The target is a gluconate 2-dehydrogenase subunit 3 family protein from Chloroflexota.

Target sequence: MPRFLSQSQHSLATAVLDRLIPRQSEMPGAGEVGTADYLDGIAAGSAQLARLFSGGLQDIEIAAARLGSEFEELNGDQQDDVLRGVEADSTQFFDLLVRHTYNGYYSNPKVVELLGLDPRPPQPRGNRVERGDLSSLQVVVERGQAYRDA

Starting minibinder: MTREELREFLLRKLARFEAAIDRGDDETARREAREIFEAWEEVLGIPLAEPEDVDDMVAYNKSQR

Modelled complex:
């Protein structure tokens, strides 16, 4: 059972995390691999994180409800639109959510064990990445579109 | 650093981190966690963890025991 998150908040967080780091090739999505348990655990130990995550998840629920559904039932484009709006309105929450999602995901032994299976290089060139670019964060695509160098 | 070299490095650090958590050695646990994040920051080309994030990770892993 989640310690801090209700069952419905845990389900919501899992869906959100799969948009932040979606499954790609052999690498699982962050929700899929259980990163919501990490977020739950650190929020249980930090009153600041607990307030930010609880309020931010509620903001996501409200934004999804304006589209007429629960976040989990929206399609991927709608989910991304909800998250972009919450990012714009709740920047501190969203930045911390992304950072802790990455911390939980990339410190997970299951994820580390799978590195040998992913055929793509982690970072092809010395460009700054936005919001979790290991080519797994599909919602941030504009950085790769300048020109393809050969 | 190749993916396999990174994987082996990170698995070794994770094993040391877990052992430090099991024996209550917070200083070692924090050092190993920081090294894990530093390796990822170099590979990803982005900042990943602030110092307080290491403390949160240590506290989380202690709570899982």
């Amino acid at each position: 059972m989640p310690r801090f998150l209700s069952q419905s908040q845990h389900s919501l967080a899992t869906a959100v995390l799969d948009r932040l780091i979606p499954r790609q090739s052999e690498m699982p999505g962050a929700g899929e691999v259980g990163t919501a348990d990490y977020l739950d655990g650190i929020a249980a130990g930090s009153a600041q994180l607990a307030r930010l995550f609880s309020g931010g998840l509620q903001d996501i629920e409200i934004a999804a409800a304006r589209l007429g559904s629960e976040f989990e039932e929206l399609n991927g484009d709608q989910q991304d639109d909800v998250l972009r709006g919450v990012e714009a309105d709740s920047t501190q929450f969203f930045d911390l959510l992304v950072r802790h999602t990455y911390n939980g995901y990339y410190s997970n032994p299951k994820v580390v064990e799978l590195l040998g299976l992913d055929p793509r290089p982690p970072q092809p060139r010395g460009n700054r990445v936005e919001r979790g670019d290991l080519s797994s964060l599909q919602v941030v695509v504009e950085r790769g579109q300048a020109y393809r160098d050969a | 650093m190749t993916r396999e070299e990174l994987r082996e490095f990170l698995l070794r650090k994770l094993a040391r981190f877990e052992a430090a958590i099991d024996r209550g050695d917070d200083e070692t646990a924090r050092r190993e966690a920081r090294e894990i994040f530093e390796a990822w920051e170099e590979v990803l080309g982005i900042p990943l963890a602030e110092p307080e994030d290491v403390d949160d990770m240590v506290a989380y892993n202690k709570s899982q025991r």

Every structure and every verdict on binding here comes from computation, and none from experiment.

The first round makes Ala49Gly and Tyr60Phe in the binder, and predicted binding is improved. In the loop, Ala49 only grazes target Asn103, whereas Gly49 hydrogen bonds to it through the backbone. On helix 3, the ring at position 60 keeps target Tyr38 and Gly41 and exchanges Ile42 for Asp37 as the pose shifts. Glycine's flexibility may help the loop approach, but the credit cannot be divided. Both mutations enter the incumbent, the best design so far.

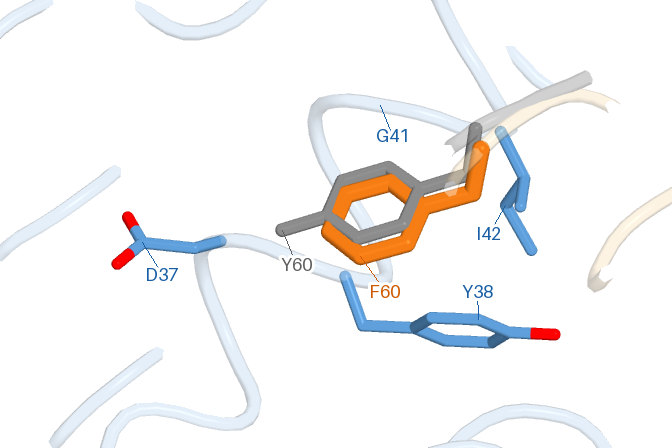
Tyr60Phe, with the old side chain in gray, the new in orange, and target Asp37, Tyr38, Gly41 and Ile42 in blue. Each close-up shows one of several predicted models, with close polar atoms joined by dashes; only those that persist from model to model count as bonds in the text.

Round two combines Arg7Leu with Leu44Val and ranks far lower. On helix 1, Leu7 still meets target Val112 and Leu115, but its side chain cannot reproduce arginine's hydrogen bond to the Glu113 backbone. On helix 2, the shorter Val44 retains target Tyr106 and loses Leu134. Either loss could matter, and the incumbent stands.

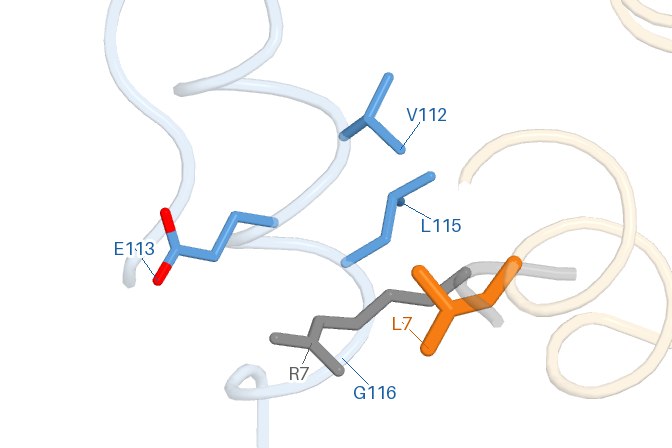
Arg7Leu beside target Val112, Glu113, Leu115 and Gly116.

With Arg3Asp and Trp40Leu, predicted binding is greatly reduced. Arg3 on helix 1 hydrogen bonds to the backbone of target Leu115, while Asp3 finds no lasting partner. Leu40 on helix 2 stays against target Tyr106, but gives up tryptophan's bond to that residue's backbone and its contact with Leu115. Removing the indole, both a broad surface and a donor, is plausibly costly, although its effect is not isolated.

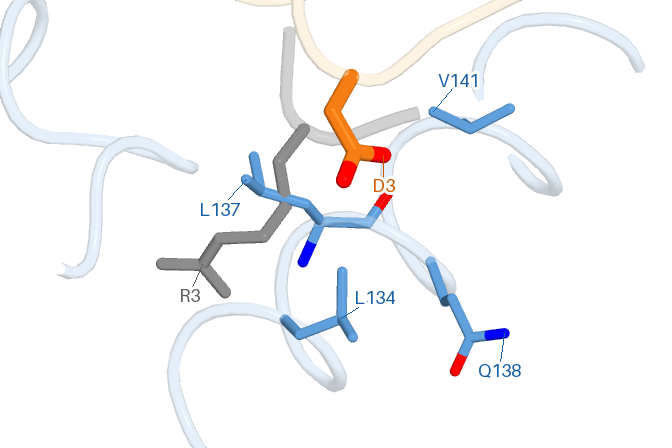
Arg3Asp, with the old binder laid onto the new pose, and target Leu134, Leu137, Gln138 and Val141.

Glu4Leu and Leu11Phe, both on helix 1, rank far lower. Position 4 has no stable contact in either form, and Phe11 adds target Glu113 to the Val112 contact that leucine makes. These contacts do not explain the drop.

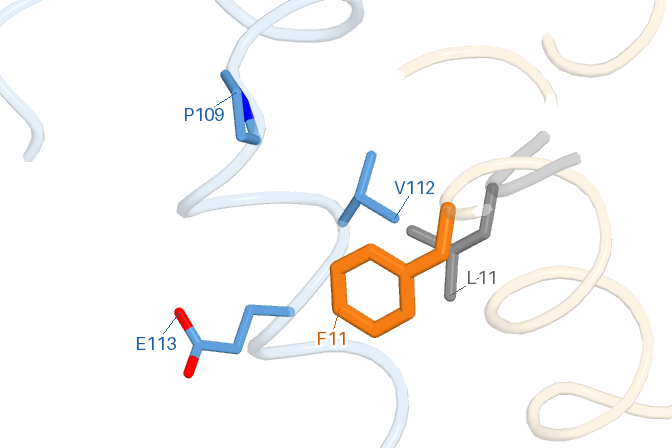
Leu11Phe near target Pro109, Val112 and Glu113.

Round five pairs Arg3Gln with Glu50Leu, leaving predicted binding essentially unchanged. Gln3 loses the hydrogen bond to target Leu115 and merely brushes that region, while Leu50 in the loop rests more fully against target Arg99 than glutamate does. A loss and a gain may cancel, or both may be unimportant. Neither mutation is kept.

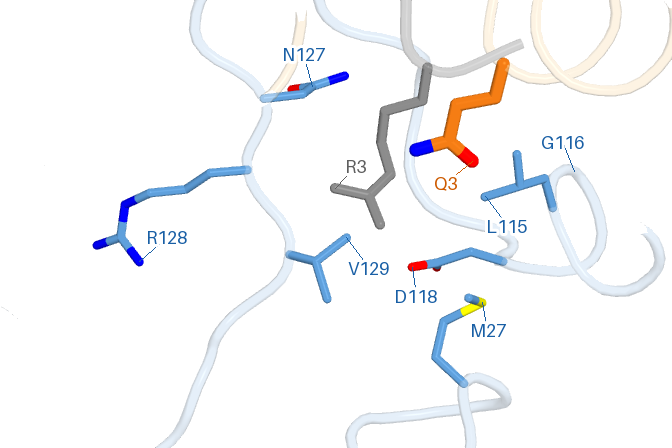
Arg3Gln with target residues including Leu115, Gly116 and Asp118.

The variant carrying Arg7Met and Trp40Phe ranks far lower. It cannot be placed reliably on the target, so its contacts are unknown. Neither new side chain can donate the hydrogen bonds that the originals make to the backbones of target Glu113 and Tyr106, which offers a possible reason.

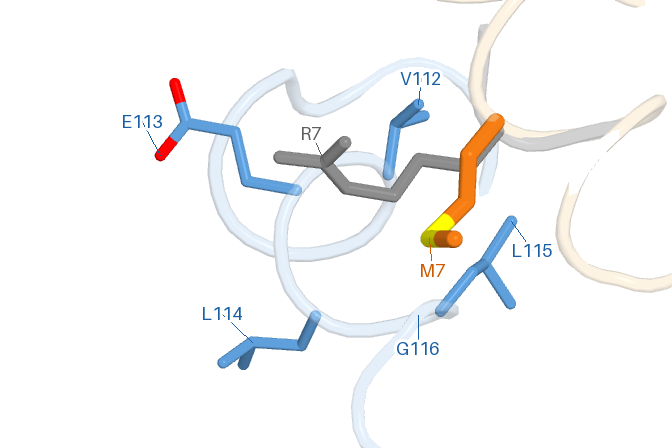
Arg7Met, with the variant laid onto the earlier design's pose, beside target Val112 through Gly116.

Leu11Gln alone ranks level with the incumbent and is not adopted. Leucine's packing against target Val112 gives way to glancing contact with Val112 and Glu113. Binder Arg7 also loses its bond to the target backbone, while binder Ile46 gains target Val141. A hydrophobic side chain at position 11 thus appears dispensable.

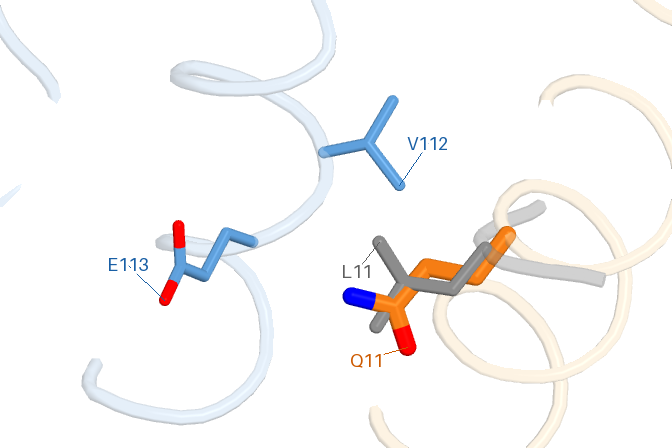
Leu11Gln next to target Val112 and Glu113.

In round eight, Leu11Ile and Glu52Ala reduce predicted binding. The branched Ile11 scarcely reaches target Val112, and Ala52 on helix 3 loses glutamate's faint contact with target Arg99. Packing also lapses between binder Arg7 and target Glu113, and between binder Asp53 and target Arg99. Since glutamine is tolerated at position 11, these wider losses or the removed charge may matter more than the loosened Val112 contact.

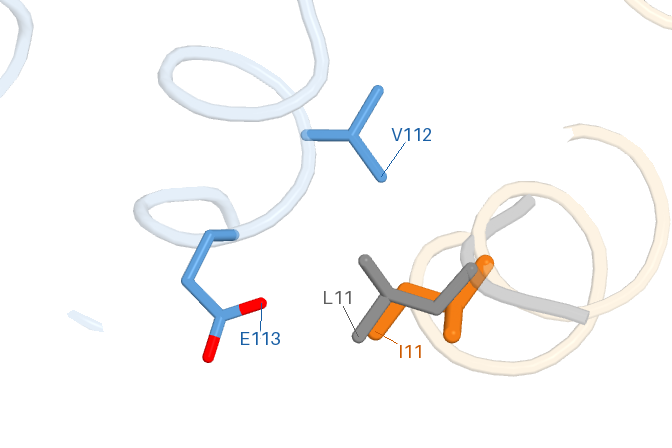
Leu11Ile alongside target Val112 and Glu113.

Asp53Phe, on helix 3, ranks higher. Aspartate forms a salt bridge with target Arg99 and a hydrogen bond with Asn103; phenylalanine instead lies against target Leu96, Arg99 and His100. The pose shifts, and the backbones of binder Pro47 and Leu48 now hydrogen bond to target Arg99 and Asn103, respectively. The likely lesson is that a seemingly polar patch can suit an aromatic ring, since arginine and histidine offer flat surfaces and the loop can take over the hydrogen bonding. Phe53 joins the incumbent.

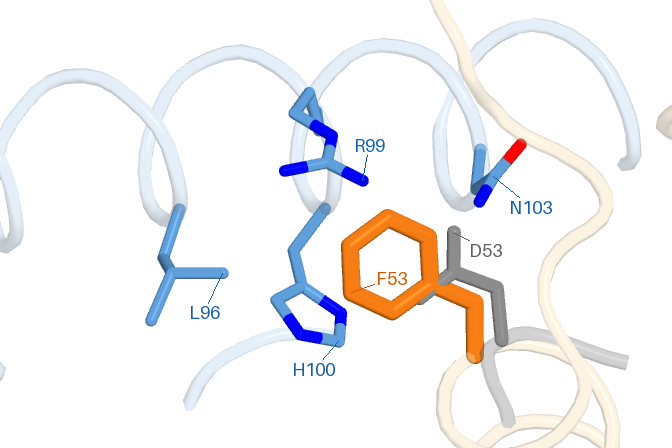
Asp53Phe among target Leu96, Arg99, His100 and Asn103.

Predicted binding is reduced by Ser63Ile, near the end of helix 3. Neither serine nor isoleucine holds a contact with the target. The pose moves, but no particular interaction accounts for the result.

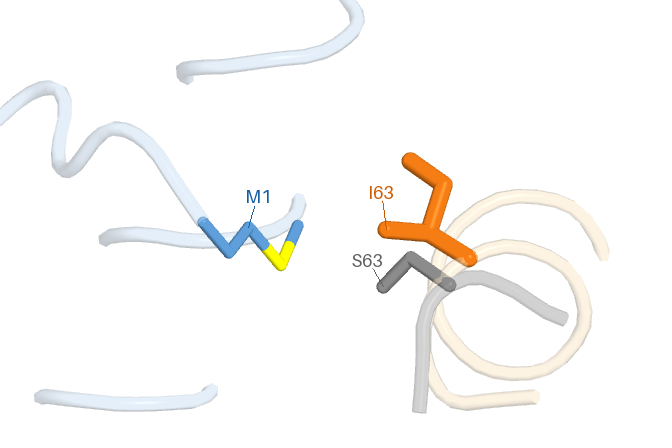
Ser63Ile shown with target Met1.

Round eleven introduces Glu38Pro and ranks far lower. Neither residue engages the target, but proline lacks an amide hydrogen and probably distorts helix 2. In keeping with this, the pose shifts, binder Leu44 leaves target Tyr102, and binder Pro47 and Leu48 lose their hydrogen bond and packing, respectively, with target Arg99.

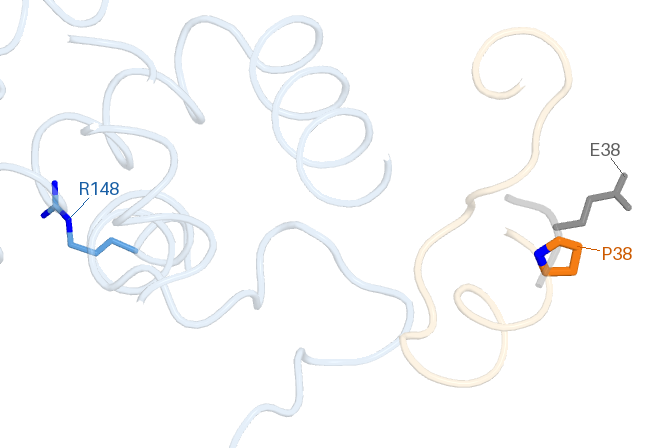
Glu38Pro shown with target Arg148.

Phe37Leu and Asn61Tyr together improve predicted binding. On helix 2, Leu37 preserves phenylalanine's contact with target Asn103. On helix 3, Asn61 has no regular partner, whereas the longer Tyr61 hydrogen bonds to both the backbone and side chain of target Ser107. Tyrosine's reach and hydroxyl offer the more visible explanation, though neither mutation is tested alone. Both pass into the incumbent.

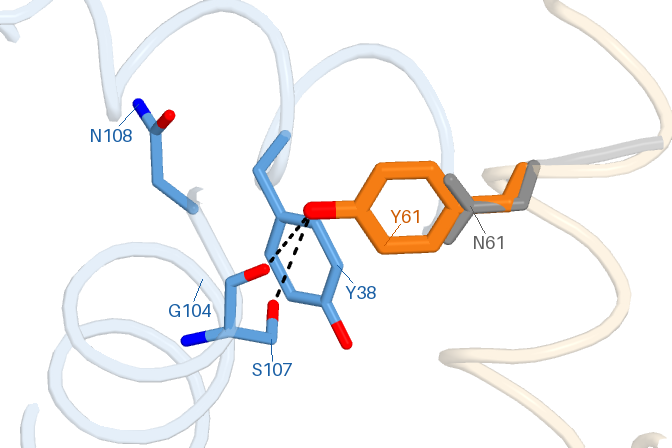
Asn61Tyr amid target Tyr38, Gly104, Ser107 and Asn108.

Leu37Thr with Glu50Met ranks lower. The smaller, more polar Thr37 only skims target Asn103, and neutral Met50 forfeits the salt bridge that Glu50 now makes with target Arg99. Weaker packing and lost charge pairing may each contribute, and a new contact between binder Met57 and target Asn103 does not compensate.

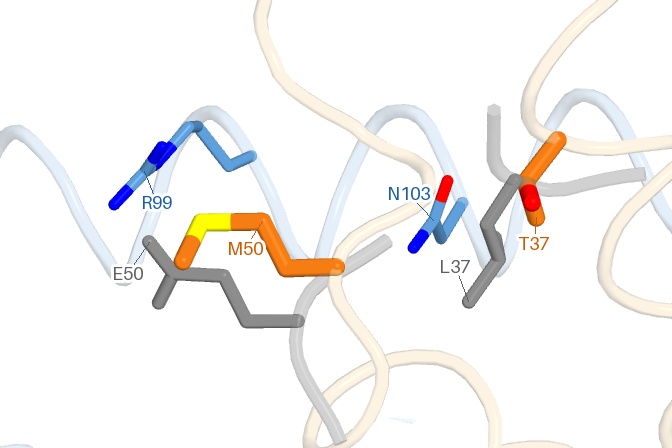
Leu37Thr and Glu50Met with target Arg99 and Asn103.

Round fourteen makes Glu42Asp and Leu48Tyr, and predicted binding falls sharply. Asp42 on helix 2 loses only a marginal contact with target Arg131. In the loop, Leu48 nestles among target Arg99, Tyr102 and Asn103 and bonds to Asn103 through its backbone, while Tyr48 retains only Tyr102. Binder Tyr61 also loses its bond to the side chain of target Ser107. The ring at position 48 may be too bulky for the loop to seat.

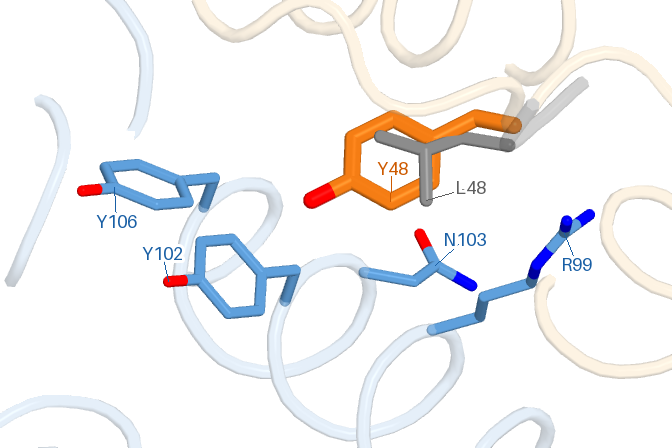
Leu48Tyr beside target Arg99, Tyr102, Asn103 and Tyr106.

Leu14Val and Leu48Ile rank far below the incumbent. Val14 on helix 1 keeps target Pro109 but loses Val112, and Ile48 loses target Tyr102 along with its backbone bond to Asn103. Binder Arg3, Arg7 and Phe53 shed some packing too. Both replacements are hydrophobic but branch closer to the backbone, suggesting that shape matters at one or both sites.

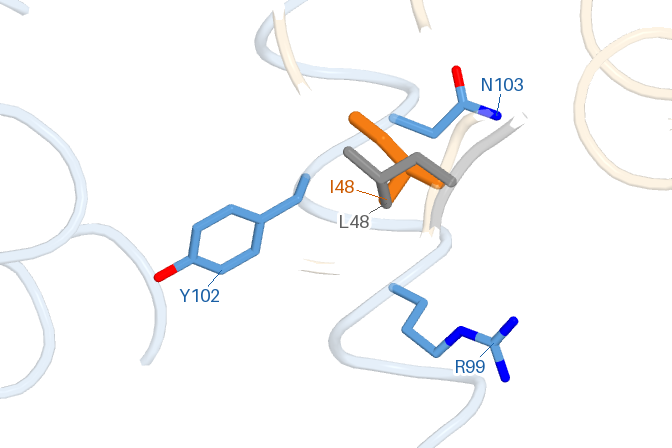
Leu48Ile near target Arg99, Tyr102 and Asn103.

With Arg7Glu and Glu42Leu, predicted binding is much reduced. Glu7 touches only target Gly116, abandoning arginine's contacts with Val112, Glu113 and Leu115, while Leu42 loses the slight contact with target Arg131. A carboxylate cannot donate to a backbone carbonyl and may be repelled by target Glu113, although a cost at position 42 cannot be excluded.

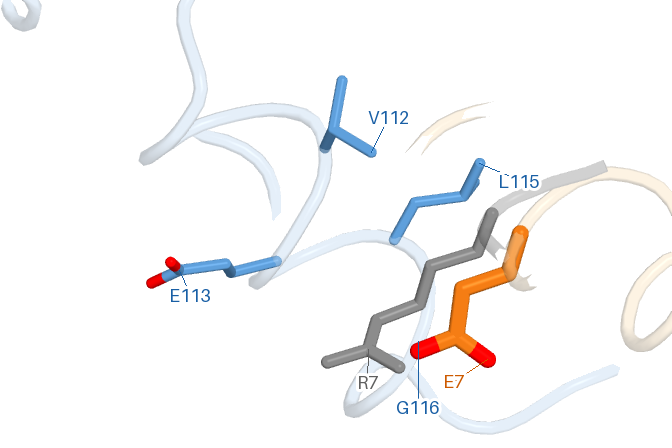
Arg7Glu with target Val112, Glu113, Leu115 and Gly116.

Leu44Glu leaves the ranking about the same. Glutamate keeps leucine's contacts with target Tyr102 and Tyr106, loses Val141, and adds a hydrogen bond to Tyr106 in a shifted pose. The polar gain may offset the hydrophobic loss, and the incumbent retains leucine.

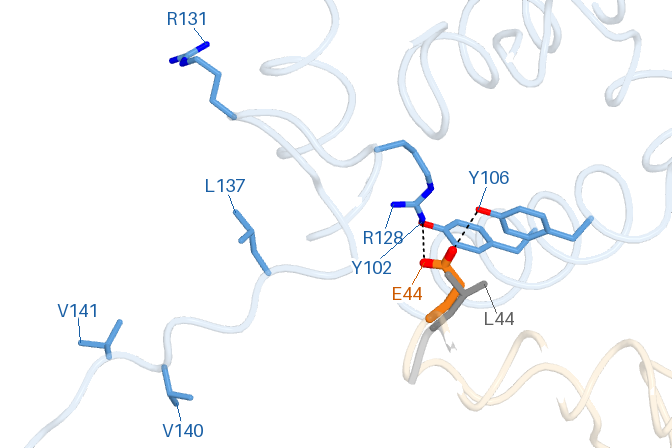
Leu44Glu among target residues including Tyr102, Tyr106 and Val141.

Arg7Lys makes no appreciable difference to predicted binding and is not carried forward. Lysine loses target Val112 but still lies along Glu113 and Leu115 and bonds to the Glu113 backbone. Another long, positive donor appears to serve equally well.

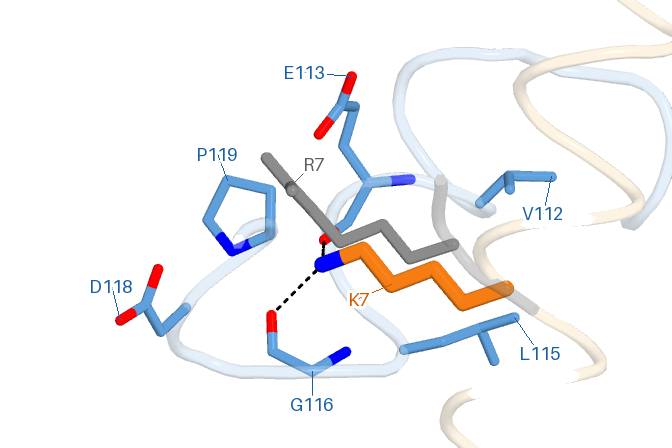
Arg7Lys beside target residues including Val112, Glu113 and Leu115.

Arg7Ser ranks about level with the incumbent, which stays in place. Serine gives up arginine's packing and bonds to the backbone of target Val112 instead of Glu113, while binder Leu6 gains target Leu115. Length and positive charge therefore seem optional. Serine, lysine and arginine can all donate a side-chain hydrogen bond, unlike leucine, methionine and glutamate, though each of the latter is tested only alongside another mutation.

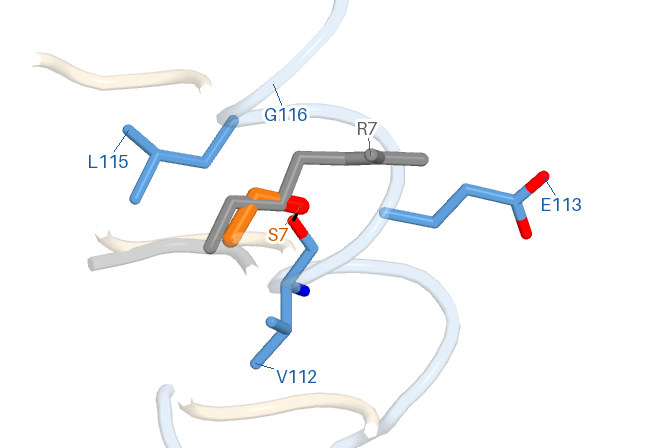
Arg7Ser next to target Val112, Glu113, Leu115 and Gly116.

The best design overall is the incumbent from round twelve, carrying Phe37Leu, Ala49Gly, Asp53Phe, Tyr60Phe and Asn61Tyr. It ranks far higher than the start, and its interface is predicted with confidence.

Final sequence: MTREELREFLLRKLARFEAAIDRGDDETARREAREILEAWEEVLGIPLGEPEFVDDMVAFYKSQR

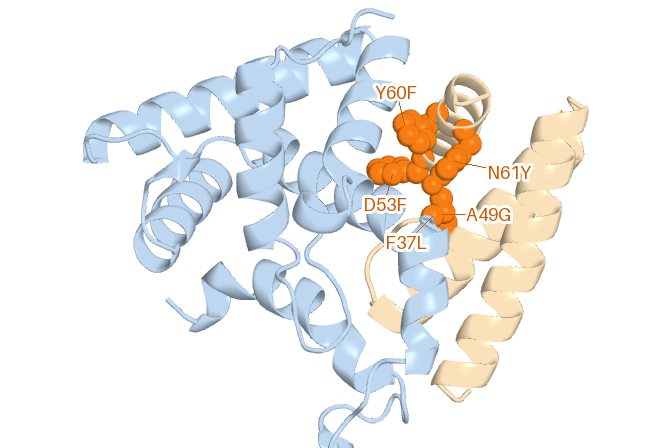
The whole final complex, with the target in pale blue, the binder in pale orange, and side chains that differ from the start as orange spheres.

The predictions favor a binder that covers the target helix from Leu96 to Ser107 with well-fitted nonpolar side chains and supporting hydrogen bonds. The clearest preference is for an aromatic ring at binder position 53, against target Leu96, Arg99 and His100. Paired mutations support Gly49 with Phe60, and Leu37 with a Tyr61 that reaches target Ser107. They also argue for retaining binder Trp40 against target Tyr106, binder Leu48 against target Tyr102 and Asn103, and binder Leu14 against target Pro109 and Val112. Binder position 44 accepts leucine or glutamate beside the target's tyrosines, and position 11 accepts leucine or glutamine. Position 7 appears to prefer a donor for the target backbone, although the Leu11Gln variant loses that bond without penalty.

The predictions disfavor Glu38Pro and Ser63Ile, even though neither site holds a target contact. With less certainty, because the mutations come in pairs, they also disfavor a nonpolar or acidic residue at binder position 7, smaller replacements for Leu14 or Trp40, and a bulkier or differently branched side chain at position 48.